# Mutating a nanobody against a KfrA domain protein

Our target was the KfrA N-terminal DNA-binding domain-containing protein from Noviherbaspirillum pedocola.

Target sequence: MDAATRAKRANIKKPTSMEDALMNRRRLQDMMEGAVLSDVQAACLLMEESGRPCGVRTLQHWLKGDASKVSNRCPDWAVLALEQGLKKRLPS

Starting nanobody, numbered sequentially along the chain: QVQLVESGGGSVQAGGSLRLSCAASGVSMGHDHQGWFRQAPGKQREFVAAIIMEKVFYYYADSVKGRFTITRDNAKNTMYLQMDSLKPEDTAVYYCNAFEAGDLMFESWYWGQGTQVTVSS

Co-folded model of the target and the binder:
């Protein structure tokens, strides 16, 4: 197993529960609708706020994918980052 | 085996230009995300630029818009970051990264080892 594959596996930490993921999905959807953000704009805002890479397909899986699969579960950090990024960009 | 290798870093005076390269082997870039992040000493890693959805969108952090240009050469499996009008605050280690969204079975994030860019006033 090469170093890149080991680094990918080392990023598997405490998985978000399916229930928490569905809650996070709803919050993400609500924020995106309220701010009229496209999937691309949301992924970019997440990257800018967190310094973490965020693929658009990963975001789409968080929003629409089968949440029984851990890879489709929206993590808490994404909700927090989008919320903070929107606060900085919206005047109130 | 997957490797991303950055090159093109160096020292330059403010106002100067550099072109960074990120050559990939063992994986084809150009899928969901390929881009650049940077980290200055004592600071959190920050996003710089990305090519998203196979060149459908090009996105830049506000701090580099109009000065940096990200491009890709598919034949060489290489991504570039052209950095113009460099400022001392651009000093950092620059990391290229790529995400390959396979089917729904896994996410693959690949990172280079980084290349130092130093901009002196």
């Amino acid at each position: 197993m090469d170093a890149a594959t080991r680094a990918k596996r080392a990023n598997i930490k405490k998985p978000t529960s399916m229930e928490d993921a569905l809650m996070n999905r709803r919050r993400l959807q609500d924020m995106m609708e309220g701010a009229v953000l496209s999937d691309v704009q949301a992924a970019c805002l997440l990257m800018e706020e967190s310094g973490r890479p965020c693929g658009v397909r990963t975001l789409q899986h968080w929003l629409k994918g089968d949440a029984s699969k851990v890879s489709n579960r929206c993590p808490d950090w994404a909700v927090l980052a989008l919320e903070q990024g929107l606060k900085k960009r919206l005047p109130s | 085996q997957v490797q991303l290798v950055e090159s093109g870093g160096g020292s330059v005076q403010a106002g100067g230009s550099l072109r960074l390269s990120c050559a990939a082997s063992g994986v084809s870039m150009g899928h969901d995300h390929q881009g650049w992040f940077r980290q200055a000493p004592g600071k959190q890693r920050e996003f710089v630029a990305a090519i998203i959805m196979e060149k459908v969108f090009y996105y830049y952090a506000d701090s580099v818009k109009g000065r940096f240009t990200i491009t890709r050469d598919n034949a060489k499996n290489t991504m570039y970051l052209q950095m113009d009008s460099l400022k001392p605050e651009d000093t950092a280690v620059y990391y290229c990264n790529a995400f390959e969204a396979g089917d729904l079975m896994f996410e693959s994030w690949y990172w280079g080892q980084g290349t130092q860019v130093t901009v002196s006033s």

Every structure and outcome you will meet here was computed, and none was measured.

## Trial 1: F57G+L104I

The predictions suggested that F57G+L104I might leave the binder about as potent as the template, our best design so far. In CDR2, glycine gave up the phenylalanine's packing against target V40, while CDR3 position 104 traded target H61 for T58. The effects could have been small or could have cancelled. The starting design remained the template.

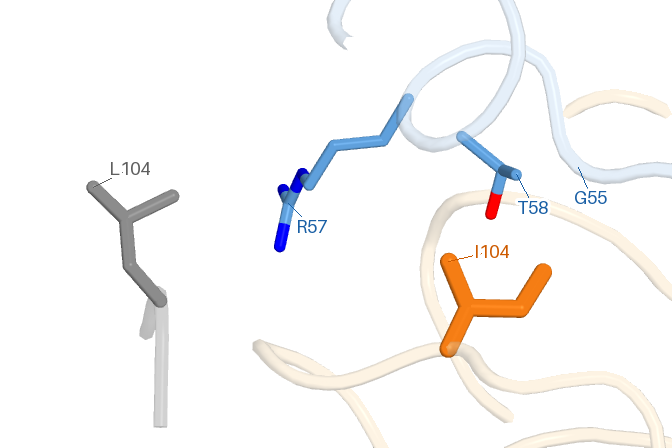
L104I near target G55, R57 and T58, with the old side chain gray, the new one orange and target residues blue. Throughout, dashed lines are the polar contacts of just the one model drawn; the text goes by what most predictions agree on, which may be fewer bonds.

## Trial 2: F99T+F106H

Against the template, F99T+F106H was predicted to make a better binder. Within CDR3, a glancing contact with target T58 passed from position 99 to the new histidine, and the binder's pose shifted. So small an exchange hardly explained the gain, and we could not credit either mutation alone. Both were carried forward.

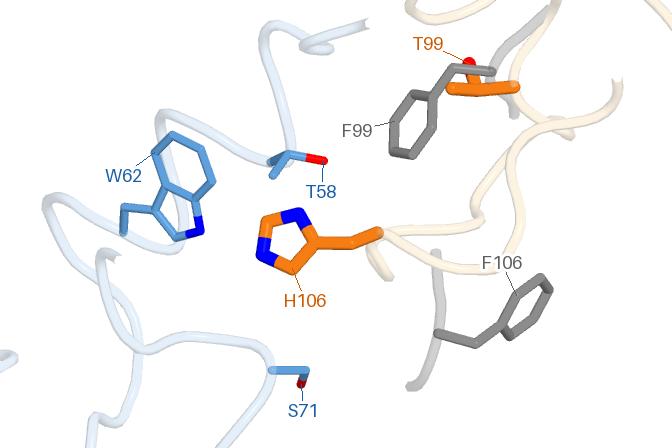
F106H and F99T with target T58, W62 and S71, the old binder overlaid on the new pose.

## Trial 3: D32Q

The computed binding verdict on D32Q was much worse. In CDR1, the aspartate had rested against target G55, V56 and R57, hydrogen bonding to the backbone of the last two. With glutamine, the binder could not be placed reliably. Perhaps that stretch of backbone suited a short carboxylate better than a longer, neutral amide. D32 stayed.

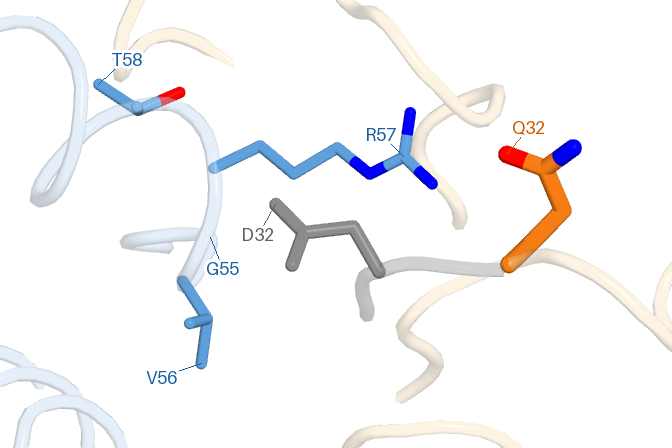
D32Q laid onto the earlier pose, beside target G55, V56, R57 and T58.

## Trial 4: D32S+L104W

With D32S+L104W, the modelled binder appeared to bind less tightly. The pair removed that same CDR1 carboxylate and put a bulky indole where the CDR3 leucine had met target H61. No dependable pose emerged. Serine may have been too short to keep the backbone hydrogen bonds, but tryptophan could also have been responsible. Neither was kept.

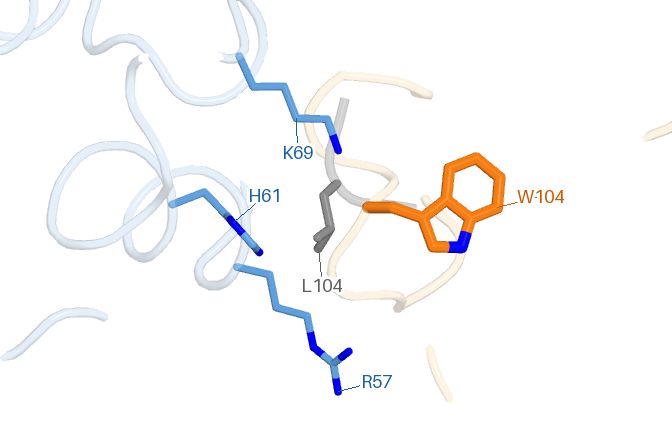
L104W laid onto the earlier pose, near target R57, H61 and K69.

## Trial 5: A50K+L104S

A50K+L104S looked likely, by prediction, to render the binder far less potent than the template. A50 in CDR2 had grazed target M47, and binder L104 had lain against target H61. The variant's position was uncertain, so I can only suggest that a long, charged lysine fitted poorly beside methionine, or that serine offered too little packing. Both were discarded.

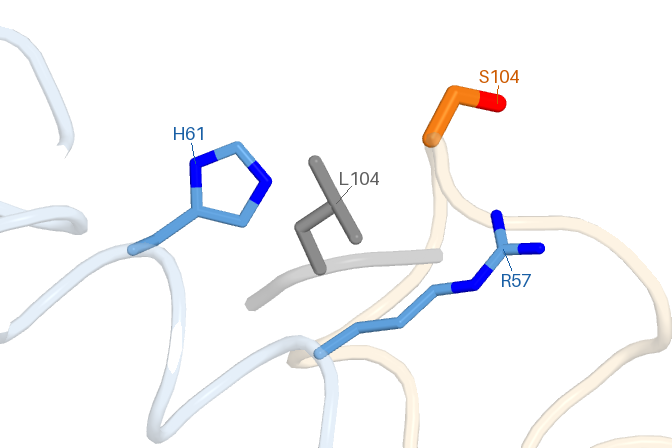
L104S superimposed on the earlier pose, with target R57 and H61.

## Trial 6: H106I+W109T

Compared with the template, H106I+W109T was predicted to leave binding essentially unchanged. In CDR3, position 106 lost its light touch on target T58, while threonine at 109 kept target P53 but let go of C54. Apparently the large tryptophan ring was dispensable in this combination. The template stayed as it was.

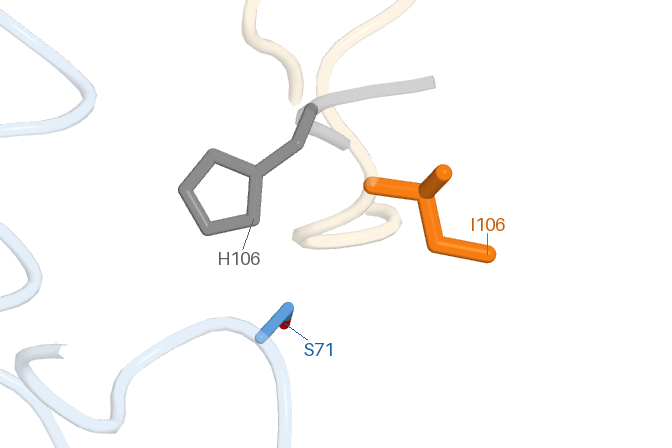
H106I near target S71, the old binder overlaid on the new pose.

## Trial 7: Y59L+N97Q

For Y59L+N97Q, the predicted verdict was weaker binding. Y59 in CDR2 had packed against target C44 and hydrogen bonded to E48, while N97 in CDR3 had contacted target P53. The variant gave no trustworthy pose. Leucine's lack of a hydroxyl offered one explanation, although the longer glutamine might have contributed. The pair was dropped.

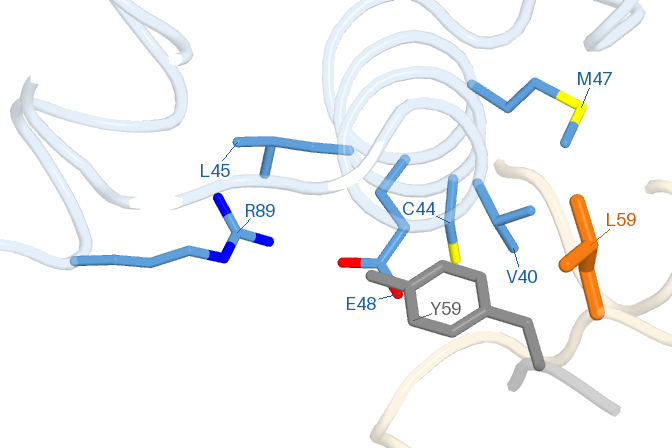
Y59L among target residues including C44, M47 and E48.

## Trial 8: N97V

With N97V, the binder appeared in the model to hold the target more tightly. This CDR3 position actually lost its contact with target P53, and CDR1 changed partners. Binder H33 left target M47 for G55 and V56, gaining a hydrogen bond to the V56 backbone, while binder D32 lost its bond to the target R57 backbone. The benefit may therefore have been indirect. N97V joined the template.

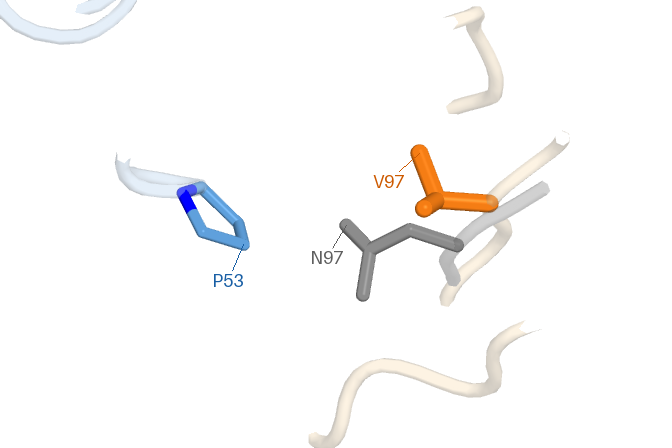
N97V shown with target P53.

## Trial 9: L104P

The calculations indicated that L104P might make the binder less potent than the template. The CDR3 leucine had brushed target R57 and H61, whereas proline only brushed T58. Proline restricts a loop's backbone, but these faint contacts did not establish a cause. The mutation was not adopted in this trial.

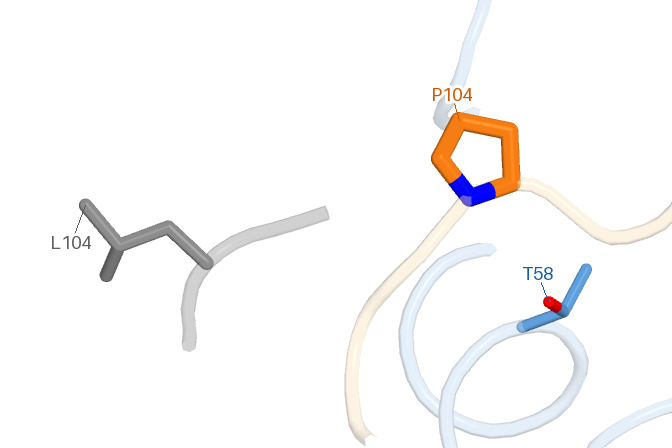
L104P near target T58, the old binder overlaid on the new pose.

## Trial 10: E107I

Against the template, E107I was predicted to give a far poorer binder. The CDR3 glutamate had hydrogen bonded to target T58, which the nonpolar isoleucine merely skimmed. CDR2 suffered too: binder I52 and F57 lost their packing on target C44, and binder Y59 its packing on E48. That suggested the glutamate helped seat the wider interface, and E107 stayed.

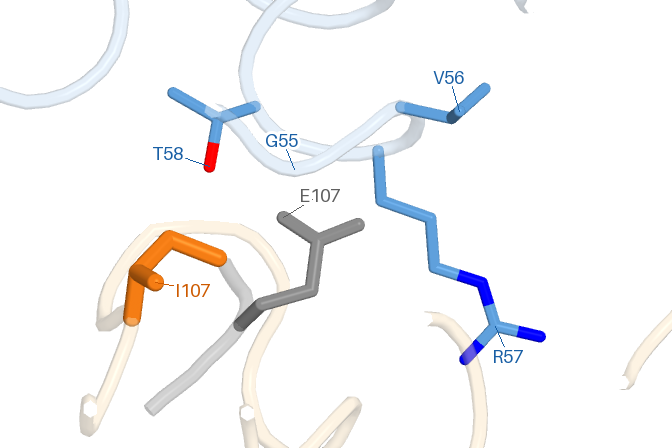
E107I beside target G55, V56, R57 and T58.

## Trial 11: F57V+D103S

The modelled verdict on F57V+D103S was that binding worsened. The CDR2 phenylalanine had covered target V40 and C44, but valine scarcely reached V40. In CDR3, serine lost the aspartate's slight contact with target R57, and elsewhere binder Y59 stopped packing against target E48. Since glycine at 57 had been tolerated in an earlier pair, we could not simply blame the missing ring. Neither mutation was retained.

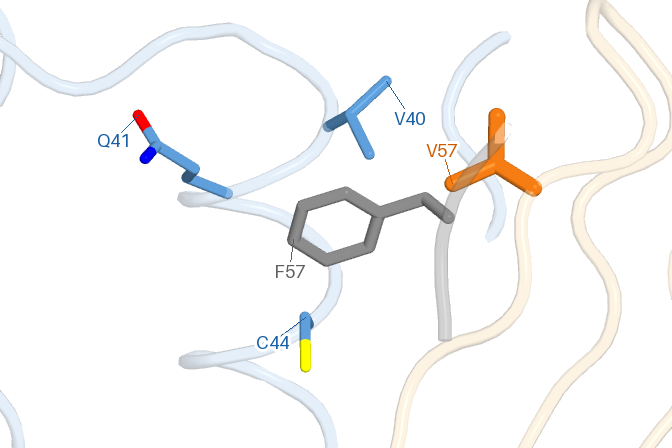
F57V with target V40, Q41 and C44.

## Trial 12: L104I

With L104I alone, the predicted grip on the target appeared looser. Leucine's faint contacts with target R57 and H61 disappeared, and isoleucine found no lasting partner. Branching nearer the backbone may have disturbed CDR3 in this template; the neutral result in trial 1 had involved another background and a second mutation. The template was unchanged.

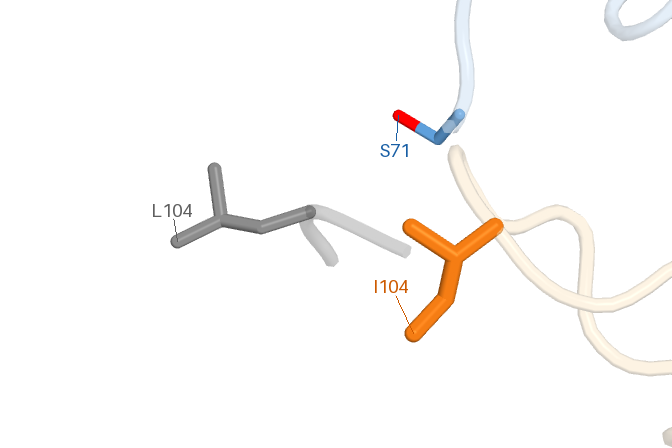
L104I with target S71, the old binder superimposed on the new pose.

## Trial 13: M105Y

M105Y was expected to render the binder less potent than the template. In CDR3, methionine had only grazed target R57, and tyrosine now packed against H61. However, binder F57 lost its packing on target C44, as did binder Y59 on E48. The local gain seemingly came at CDR2's expense, and tyrosine was set aside.

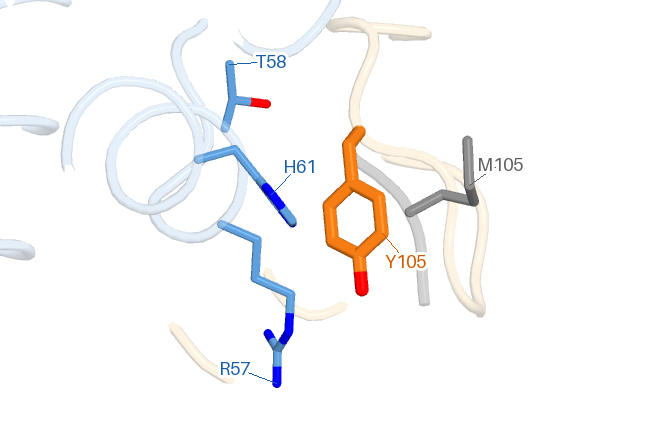
M105Y near target R57, T58 and H61.

## Trial 14: A101T+G102P

Relative to the template, A101T+G102P was predicted to produce a comparable binder. Neither CDR3 position had made a persistent contact before. Threonine now leaned on target R57, while proline remained without a partner. The added contact brought no evident net benefit, and the pair was left behind.

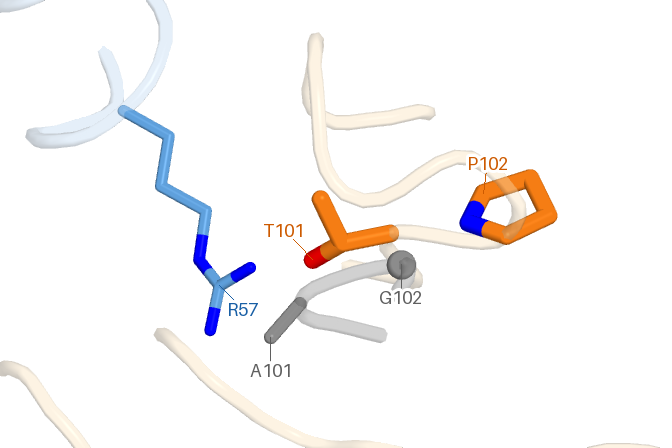
A101T and G102P with target R57.

## Trial 15: F57R+Y59R

For F57R+Y59R, the computed verdict was a large loss of binding. The two CDR2 rings had covered target V40, C44 and E48, with tyrosine hydrogen bonding to E48. You might expect arginine to suit that glutamate, yet no reliable pose was found. Two flexible, charged side chains probably matched this partly nonpolar helix surface poorly. Both rings stayed.

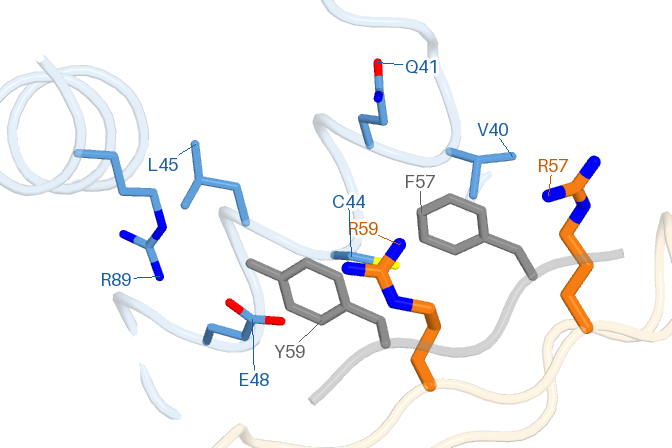
Y59R and F57R with target residues including V40, C44, E48 and R89.

## Trial 16: M105D

With M105D, the modelled binder appeared to bind far more tightly. Where the CDR3 methionine had hardly touched target R57, aspartate formed a salt bridge with target K69 and used its own backbone to hydrogen bond to target H61. Recall that tyrosine here had added packing and fared worse. A short acid facing a lysine seemed the better match, and M105D entered the template.

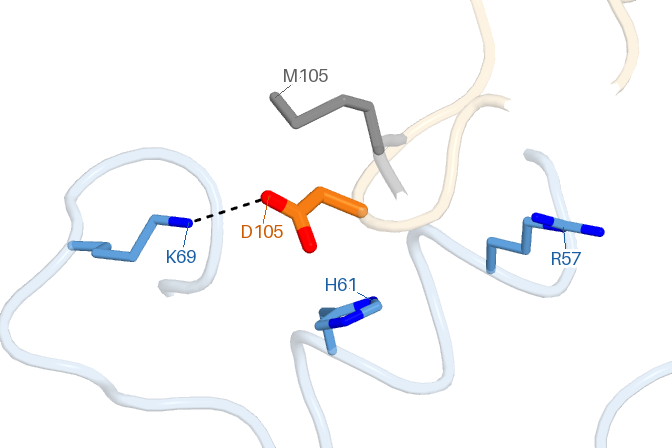
M105D beside target R57, H61 and K69.

## Trial 17: H33L+I52M

The predictions suggested that H33L+I52M might leave the binder less potent than the new template. In CDR1, leucine lost histidine's hydrogen bond to the target V56 backbone and moved from G55 and V56 to M47, P53 and C54. CDR2 position 52 kept target C44 but exchanged V40 for V56.

The pose also shifted. Binder D32 gained packing on target G55 and hydrogen bonds to the V56 and R57 backbone. Meanwhile, binder A61 came away from target E48, and the backbones of binder D62 and D105 lost their bonds to target E48 and H61, respectively. Losing the histidine anchor was a plausible cause, though it was not tested alone. The pair was rejected.

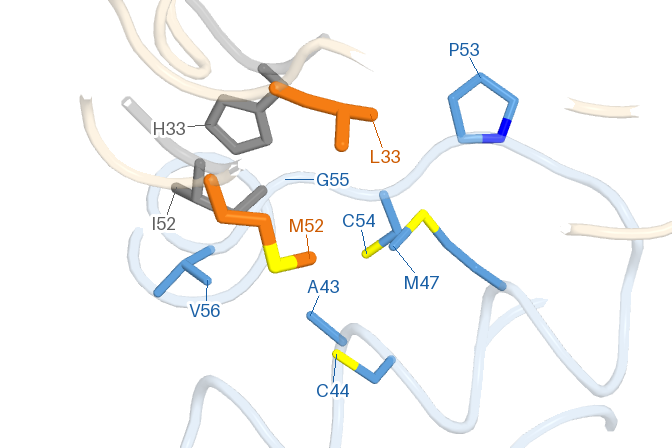
I52M and H33L with target residues including C44, M47, P53 and V56, the old binder overlaid on the new pose.

## Trial 18: I52M+L104P

Against the template, I52M+L104P was predicted to yield a better binder. In CDR2, methionine kept isoleucine's contacts with target V40 and C44 and also reached M47. In CDR3, proline lightly touched target R57 and H61, just as leucine had. The longer, flexible methionine may have filled the nonpolar patch better. Still, L104P's solo setback had preceded M105D, so we could not divide the credit. Both were kept.

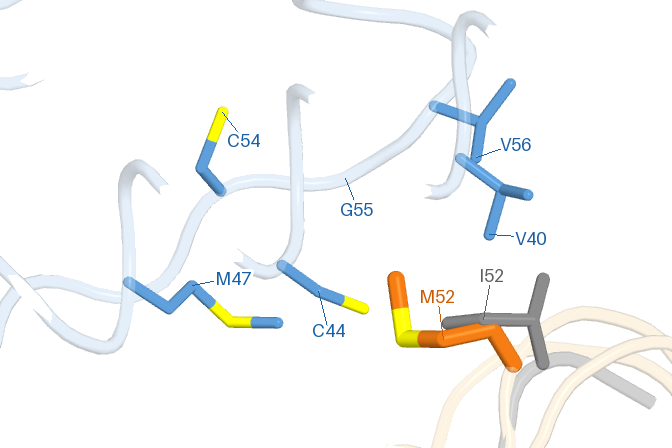
I52M among target residues including V40, C44 and M47.

## What the predictions favored

The best design carried I52M+N97V+F99T+L104P+M105D+F106H. It was predicted to bind far better than the start, with a confidently modelled interface.

Final sequence: QVQLVESGGGSVQAGGSLRLSCAASGVSMGHDHQGWFRQAPGKQREFVAAIMMEKVFYYYADSVKGRFTITRDNAKNTMYLQMDSLKPEDTAVYYCVATEAGDPDHESWYWGQGTQVTVSS

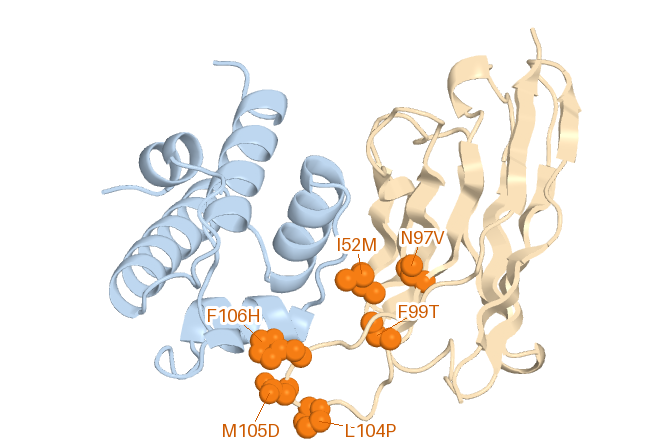
The whole final complex, with the target pale blue, the binder pale orange and side chains that differ from the start as orange spheres.

So what did this target want? Along its helix from V40 to E48, the predictions favored nonpolar and aromatic cover from binder F47, M52, F57 and Y59, with the tyrosine also hydrogen bonding to target E48. Binder F37, W109 and W111 packed around target P53, although threonine at 109 was tolerated in one pair, and binder R45 bonded to the target G51 backbone.

From target G55 onward, the predictions favored polar partners. Binder H33 bonded to the target V56 backbone, and acids at binder 32 and 107 paired with target R57, the latter also bonding to T58. Binder H106 hydrogen bonded to target T58, S71 and N72. Aspartate at binder 105, facing target K69, gave the clearest gain from a single mutation.

The predictions argued against replacing the acids at binder 32 and 107, putting tyrosine at 105, or, on the evidence of paired mutations, bringing positive charges into CDR2 or removing H33. Results at position 104 varied with the accompanying mutations. Above all, they favored new contacts that left the CDR2 packing intact.